The surface we are looking at belongs to TonB, a protein from Enterobacterales. It is made of two short helices, a neighboring strand and the loops around them, with exposed tyrosines, aliphatic side chains and a few charges. An 87-residue minibinder covers it with two helices of its own.

Here is the target: MKIPLLLIASLLLSACASSPPDAANIPKQIKRVRPSYPYYALSHHIEGYVRFAFDVDAEGKVSEMRILQSEPRGLFEPYVIAAVSQWRYEKHKPVKDLQMTIRFRLQQDADPAKSTMIF

And here is the starting binder: SKEEKFRRLMEFIIDMAQEGRLRMSLDDFAKMVEEFQKFEKKAFENGFSEELVEEFFDSLPKDGPPEFREFFKQMREEWRRIDAEEQ

Co-folded model of the target and the binder:
Amino acid sequence: MKIPLLLIASLLLSACASSPPDAANIPKQIKRVRPSYPYYALSHHIEGYVRFAFDVDAEGKVSEMRILQSEPRGLFEPYVIAAVSQWRYEKHKPVKDLQMTIRFRLQQDADPAKSTMIF
Amino acid sequence: SKEEKFRRLMEFIIDMAQEGRLRMSLDDFAKMVEEFQKFEKKAFENGFSEELVEEFFDSLPKDGPPEFREFFKQMREEWRRIDAEEQ
């Protein structure tokens, strides 16, 4: 007696057993502080971005950050870190490796002499 | 320019943190960045000066584990090296 169908069914069940994390396990953001636009970047009309990862502890605080990518380097990262360190999340839902990109954009369709920050 | 030289120092700081050679609490790092933001605003309003750079370094936390104090010492040493370059 050969049971190749049971092997196929077992493989399909294993594939279906894996599912993405439930959105209910991701903490809601309670407080968000926007990064300040670096004065050097504003005065030289430099735009850019920072992609980073961060952890949220059980107290709803950002406990660690990791800069994954940035352009230009060394300009926007400190301002992102200062803002993100003030973020607060729902308590009792600790999580690791949340990722986000913050873009530093100037509103260039308006008067160029009155550039505005767009996050 | 001295502004560009100081930004190179900030690149050095970010590189050290990313390479895992220095770990600071997020709270301590954020405090350092708050002082840097104040410095940059003052430099825009009043112009870049050596007095402002020294004020920034003097505002950094002096308490805490020896690795934080050593890190701040390395920052000052790197600044002196960068500032001494002919540009």
């Amino acid at each position: 007696m050969k049971i190749p169908l049971l092997l196929i069914a077992s493989l399909l069940l294993s594939a279906c057993a894996s599912s993405p994390p439930d959105a209910a396990n991701i903490p809601k953001q309670i407080k968000r502080v926007r990064p300040s636009y670096p004065y050097y970047a504003l005065s030289h009309h430099i735009e850019g971005y920072v992609r980073f990862a961060f952890d949220v502890d059980a107290e709803g605080k950002v406990s660690e950050m990791r800069i994954l990518q940035s352009e230009p380097r060394g300009l926007f990262e400190p301002y992102v870190i200062a803002a993100v360190s003030q973020w607060r999340y729902e308590k009792h839902k600790p999580v690791k490796d949340l990722q986000m990109t913050i873009r530093f954009r100037l509103q260039q369709d308006a008067d160029p002499a009155k550039s505005t920050m767009i996050f | 320019s001295k502004e560009e030289k100081f930004r190179r120092l900030m690149e050095f700081i970010i590189d050290m943190a990313q390479e895992g050679r220095l770990r600071m609490s997020l709270d301590d790092f954020a405090k350092m960045v708050e002082e840097f933001q104040k410095f940059e605003k003052k430099a825009f309003e009043n112009g870049f000066s050596e007095e402002l750079v020294e004020e920034f370094f003097d505002s950094l936390p002096k308490d805490g584990p020896p690795e934080f104090r050593e890190f701040f010492k390395q920052m000052r040493e790197e600044w002196r090296r960068i500032d001494a370059e002919e540009q």

Every structure and binding effect we discuss is computed rather than measured. We compare each mutant with the parent sequence, meaning the best design up to that point.

## A30→D

With A30→D, the predicted complex seems more loosely bound. This alanine, on the binder's second helix, only grazes the target's A82 and S85. The aspartate mutant has no reliable pose, so we cannot read its contacts, though a charge may be hard to accommodate so close to the target's helix.

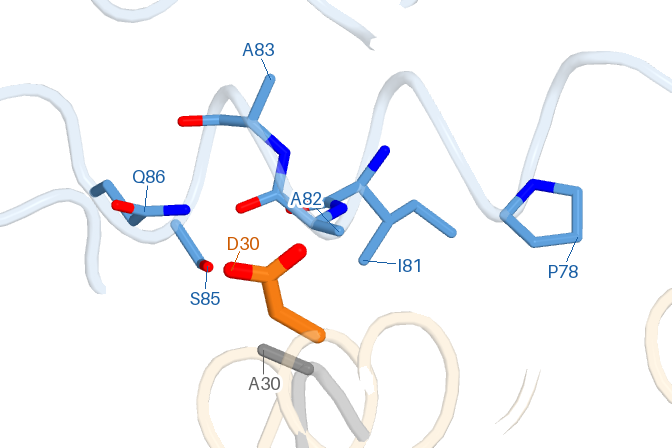
A30→D laid onto the parent's pose near target A82 and S85, with the old side chain gray, the new one orange and the target's residues blue. In every panel, a dashed line is a polar contact in that particular model; the text goes by what most predictions agree on, which may be fewer bonds.

## Q37→H

Predicted binding to the target under Q37→H is improved. The glutamine, also on the second helix, rests against the target's Y79. Histidine keeps that contact, adds a hydrogen bond to it and reaches the target's S36 and Y39. A flat, polar ring seems well suited to these tyrosines, and we carry it forward.

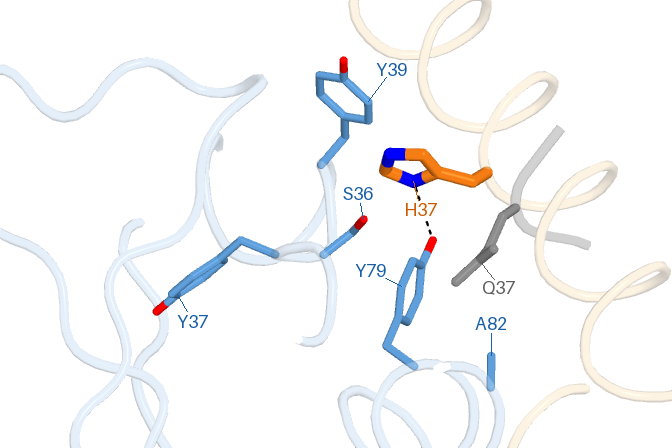
Q37→H with target S36, Y39 and Y79.

## A17→F

Binding with A17→F improves greatly in the prediction. The alanine, on the first helix, has no lasting contact with the target, whereas phenylalanine reaches the target's M65 and I81. Covering that hydrophobic patch probably outweighs the loss of a hydrogen bond from binder E40 to the target's Y40 backbone. F17 joins H37 in the parent sequence.

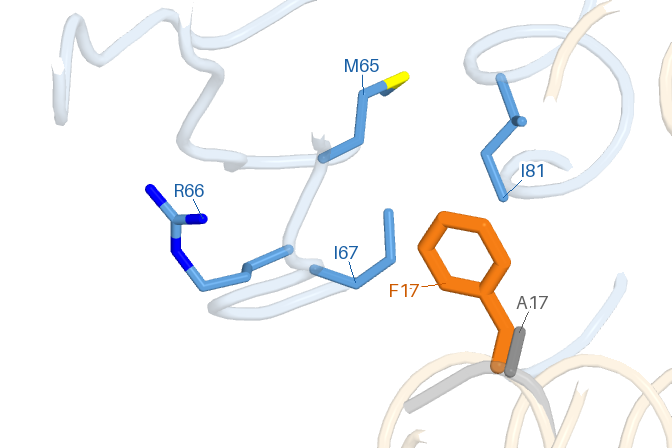
A17→F with target M65, R66, I67 and I81.

## R7→L/L26→F

The predicted affinity conferred by R7→L/L26→F trails that of the parent sequence. On the first helix, leucine 7 keeps the target's Y40 and adds L75, but gives up arginine's hydrogen bond to the R73 backbone. On the second, phenylalanine 26 spreads from the target's V62 onto neighbors including M65, I81 and S85, while binder F17 loses I81. Crowding is plausible, but this pair alone cannot assign the blame.

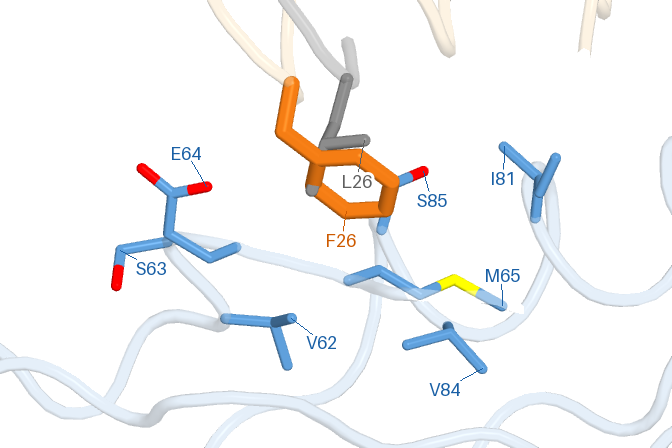
L26→F with target V62, M65, I81 and S85.

## E3→D

After E3→D, the binder is expected to bind more loosely. Both acids, near the start of the first helix, lie against the target's Y40, and the shorter aspartate even adds a hydrogen bond to the target's H44. The contacts do not explain this loss.

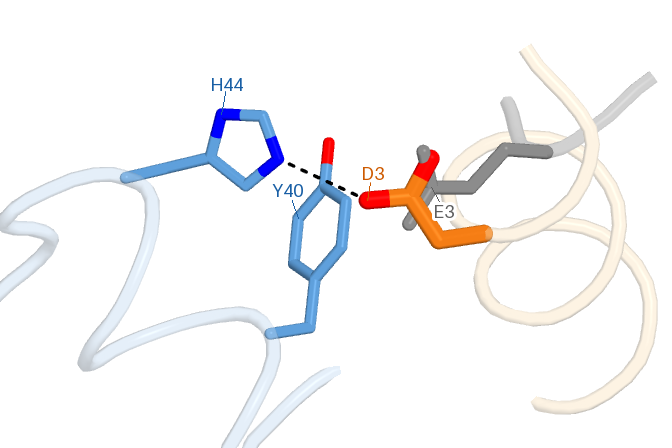
E3→D with target Y40 and H44.

## F17→V/V33→I

With F17→V/V33→I, the modelled complex seems far more loosely bound. Isoleucine 33, on the second helix, touches the same target residues as valine: P78, Y79 and A82. Valine 17, however, falls short of the target's M65 and I81, and binder Q18 lets go of I67. The missing ring is the likelier cause, although the substitutions come together.

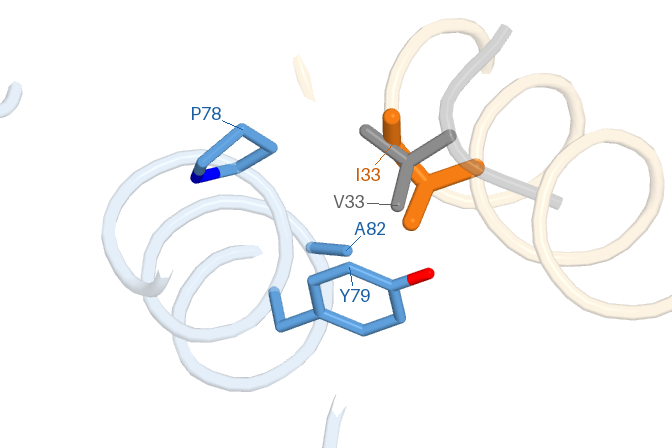
V33→I with target P78, Y79 and A82.

## I14→A/F17→R

Binding to the target under I14→A/F17→R is predicted to be impaired. On the first helix, alanine 14 keeps the target's P78 and trades E77 for G74. Arginine 17 still reaches the target's I81 but loses M65. Both substitutions remove hydrophobic bulk, so either may contribute.

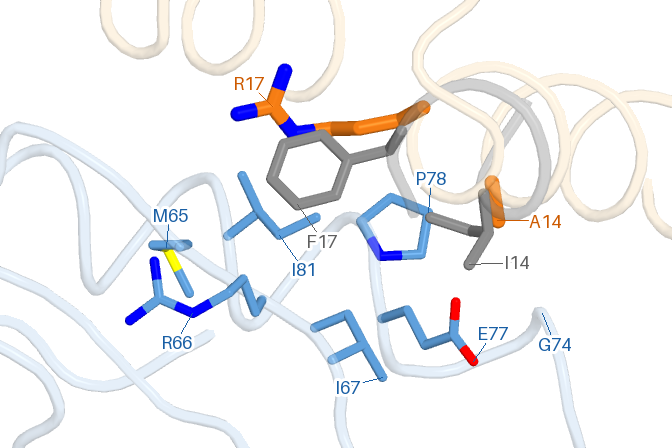
I14→A/F17→R with target M65, G74, E77, P78 and I81.

## V33→W

Computed binding with V33→W worsens sharply. Tryptophan meets the same target P78, Y79 and A82 as valine, but binder F36 loses its contact with Y79 and binder H37 loses its hydrogen bond there. We can infer that the large ring disturbs its neighbors in a space that valine already fills.

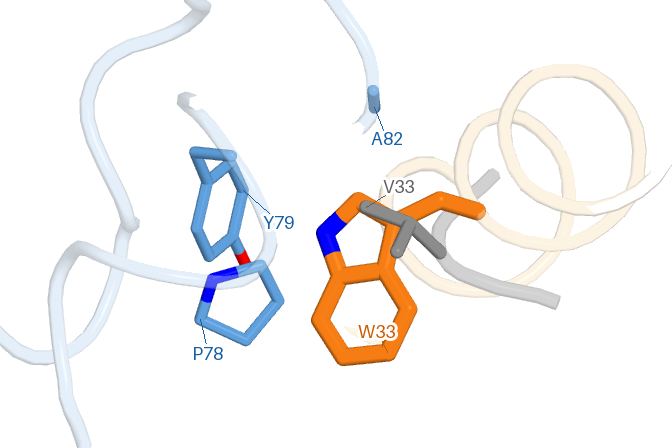
V33→W with target P78, Y79 and A82.

## L26→I/F36→A

The affinity conferred by L26→I/F36→A is predicted to fall below the parent's. Isoleucine 26 keeps the target's V62 and adds M65 and S85, while alanine 36, further along the second helix, no longer reaches Y79. Binder Q18, H37 and E40 each lose a hydrogen bond too. Removing the ring may loosen the tyrosine cluster, but neither substitution is isolated here.

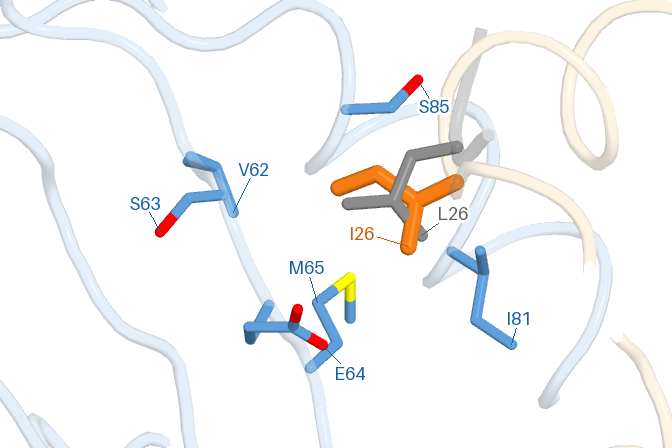
L26→I with target V62, M65 and S85.

## D15→E

After D15→E, the prediction is that the binder holds on more loosely. The aspartate, on the first helix, forms a salt bridge with the target's R73. Glutamate has the same charge yet hardly meets that arginine, and binder Q18 loses its hydrogen bond to the target's I67 backbone. Side-chain length appears to matter for this pairing.

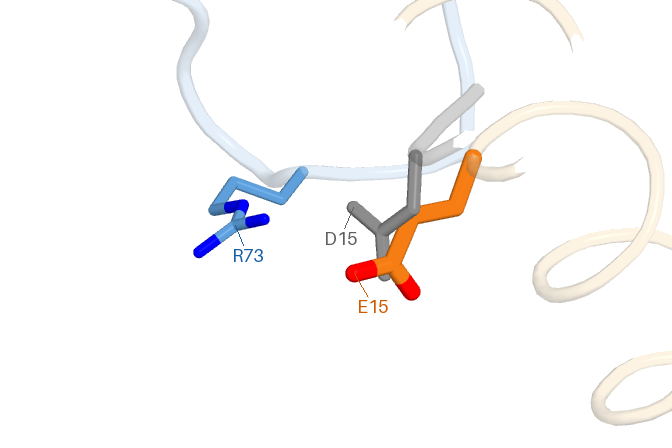
D15→E with target R73.

## K41→W

With K41→W, the computed complex seems much more loosely bound. Lysine and tryptophan both lie against the target's Y39 from the second helix, so the ring finds no new partner. Elsewhere, binder F29 loses the target's P78 and binder L26 gains S85. That hints at a shifted fit, but hardly accounts for so large a loss.

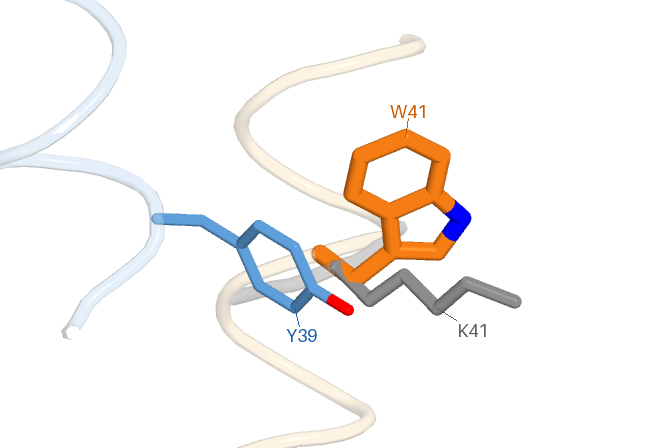
K41→W with target Y39.

## D15→R

Modelled binding to the target under D15→R is impaired. The salt bridge with the target's R73 disappears, and the new arginine makes no stable contact. Like charges may repel, but what this mutant shares with D15→E is the missing bridge, which is the simpler explanation.

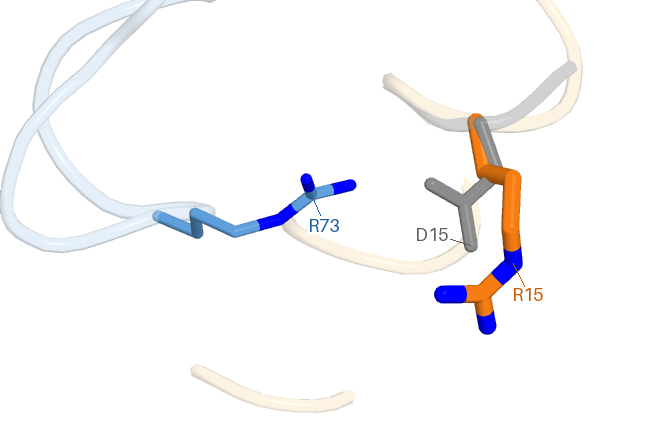
D15→R with target R73.

## F17→L/K41→D

Binding with F17→L/K41→D is expected to worsen considerably. Leucine 17, though hydrophobic, loses the target's M65 and I81. Aspartate 41 stays on the target's Y39 and adds a hydrogen bond, while binder F36 and H37 give up interactions with Y79. Either substitution could be costly, but the pattern fits a need for phenylalanine's reach at 17.

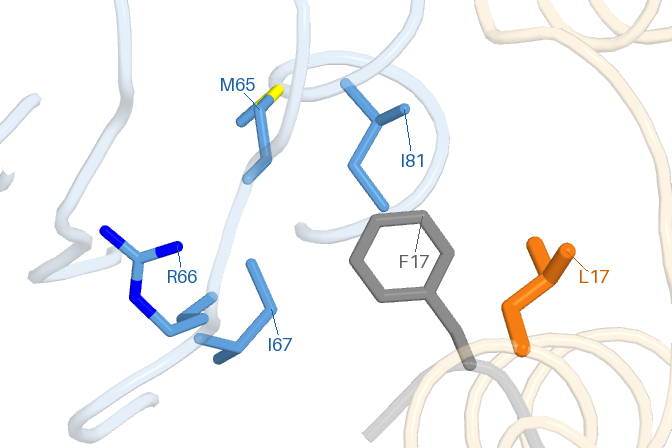
F17→L with target M65, I67 and I81.

## L26→F

The modelled affinity conferred by L26→F alone trails the parent's by a wide margin. Again the ring extends beyond the target's V62 to S63, M65, I81 and S85. Further along the helix, binder H37 loses the target's Y39 and its hydrogen bond to Y79, and binder F44 loses S43. Bulk at one end probably unseats the other. The loss is smaller with R7→L present, so that substitution may partly compensate.

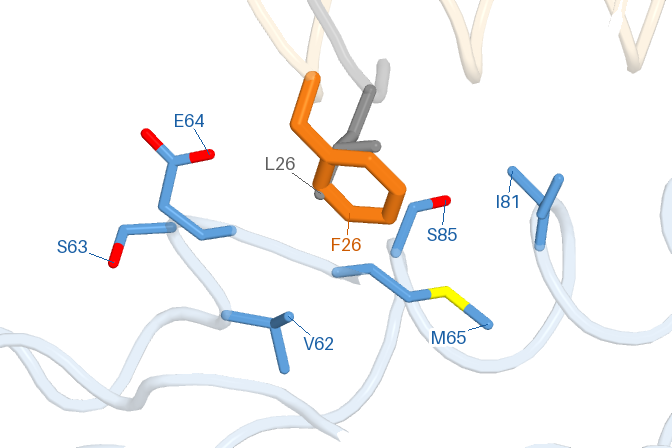
L26→F with target V62, S63, M65, I81 and S85.

## M10→E

After M10→E, the binder is predicted to bind about as before. Methionine, on the first helix, sits against the target's P78, whereas glutamate only brushes G74 and L75. The methionine contact seems dispensable, but with no clear gain we keep the parent sequence.

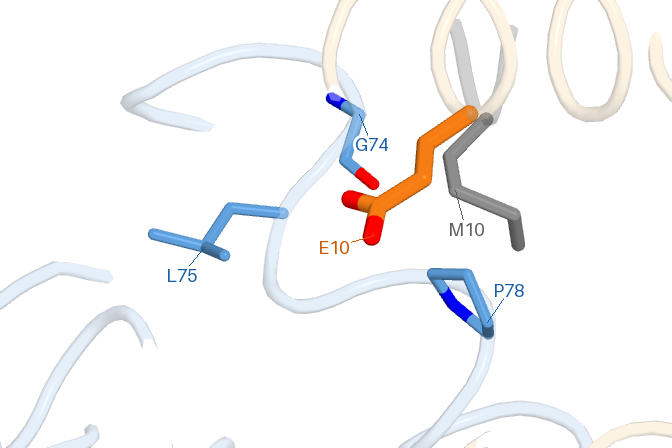
M10→E with target G74, L75 and P78.

## R7→Y/M10→L

With R7→Y/M10→L, the predicted complex seems more tightly bound. Tyrosine 7 gives up the hydrogen bond to the target's R73 backbone, keeps Y40 and adds L75. Leucine 10 leaves the target's P78 for G74 and L75, and binder E40 regains its hydrogen bond to the Y40 backbone. Joint burial of L75 may explain the gain, though we cannot credit either substitution alone. We keep both.

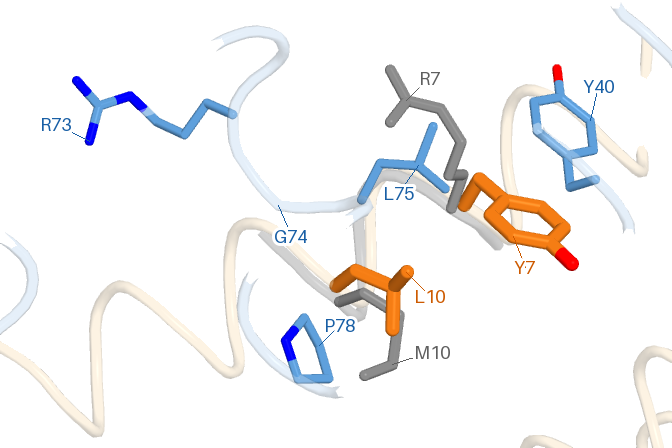
R7→Y/M10→L with target Y40, R73, G74, L75 and P78.

## What this target wants

Our best design carries R7→Y/M10→L/A17→F/Q37→H. Its modelled interface is confident, and it is predicted to bind far better than the starting binder.

Here is its sequence: SKEEKFYRLLEFIIDMFQEGRLRMSLDDFAKMVEEFHKFEKKAFENGFSEELVEEFFDSLPKDGPPEFREFFKQMREEWRRIDAEEQ

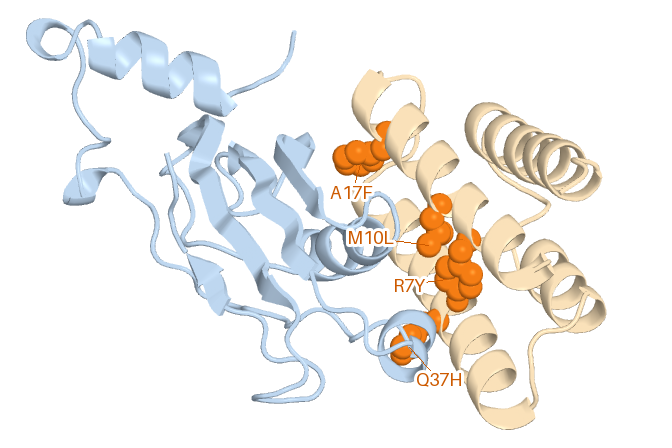
The whole final complex, with the target pale blue, the binder pale orange and the side chains that differ from the start as orange spheres.

On the binder's first helix, the predictions favor a large aromatic at 17 to cover the target's M65 and I81. They also favor tyrosine 7 and leucine 10 together around the target's L75, glutamate at 3, and aspartate at 15, facing R73.

On the second helix, they favor modest nonpolar side chains at 26, 30 and 33, and histidine at 37 against the target's Y39 and Y79. Binder F36, E40, K41 and F44 complete the contacts around those tyrosines.

The substitutions to avoid, by these predictions, are bulky rings at 26, 33 and 41, aspartate at 30, a longer or oppositely charged side chain at 15, and probably anything smaller at 17. Added contacts appear to help only when the rest of the interface stays seated.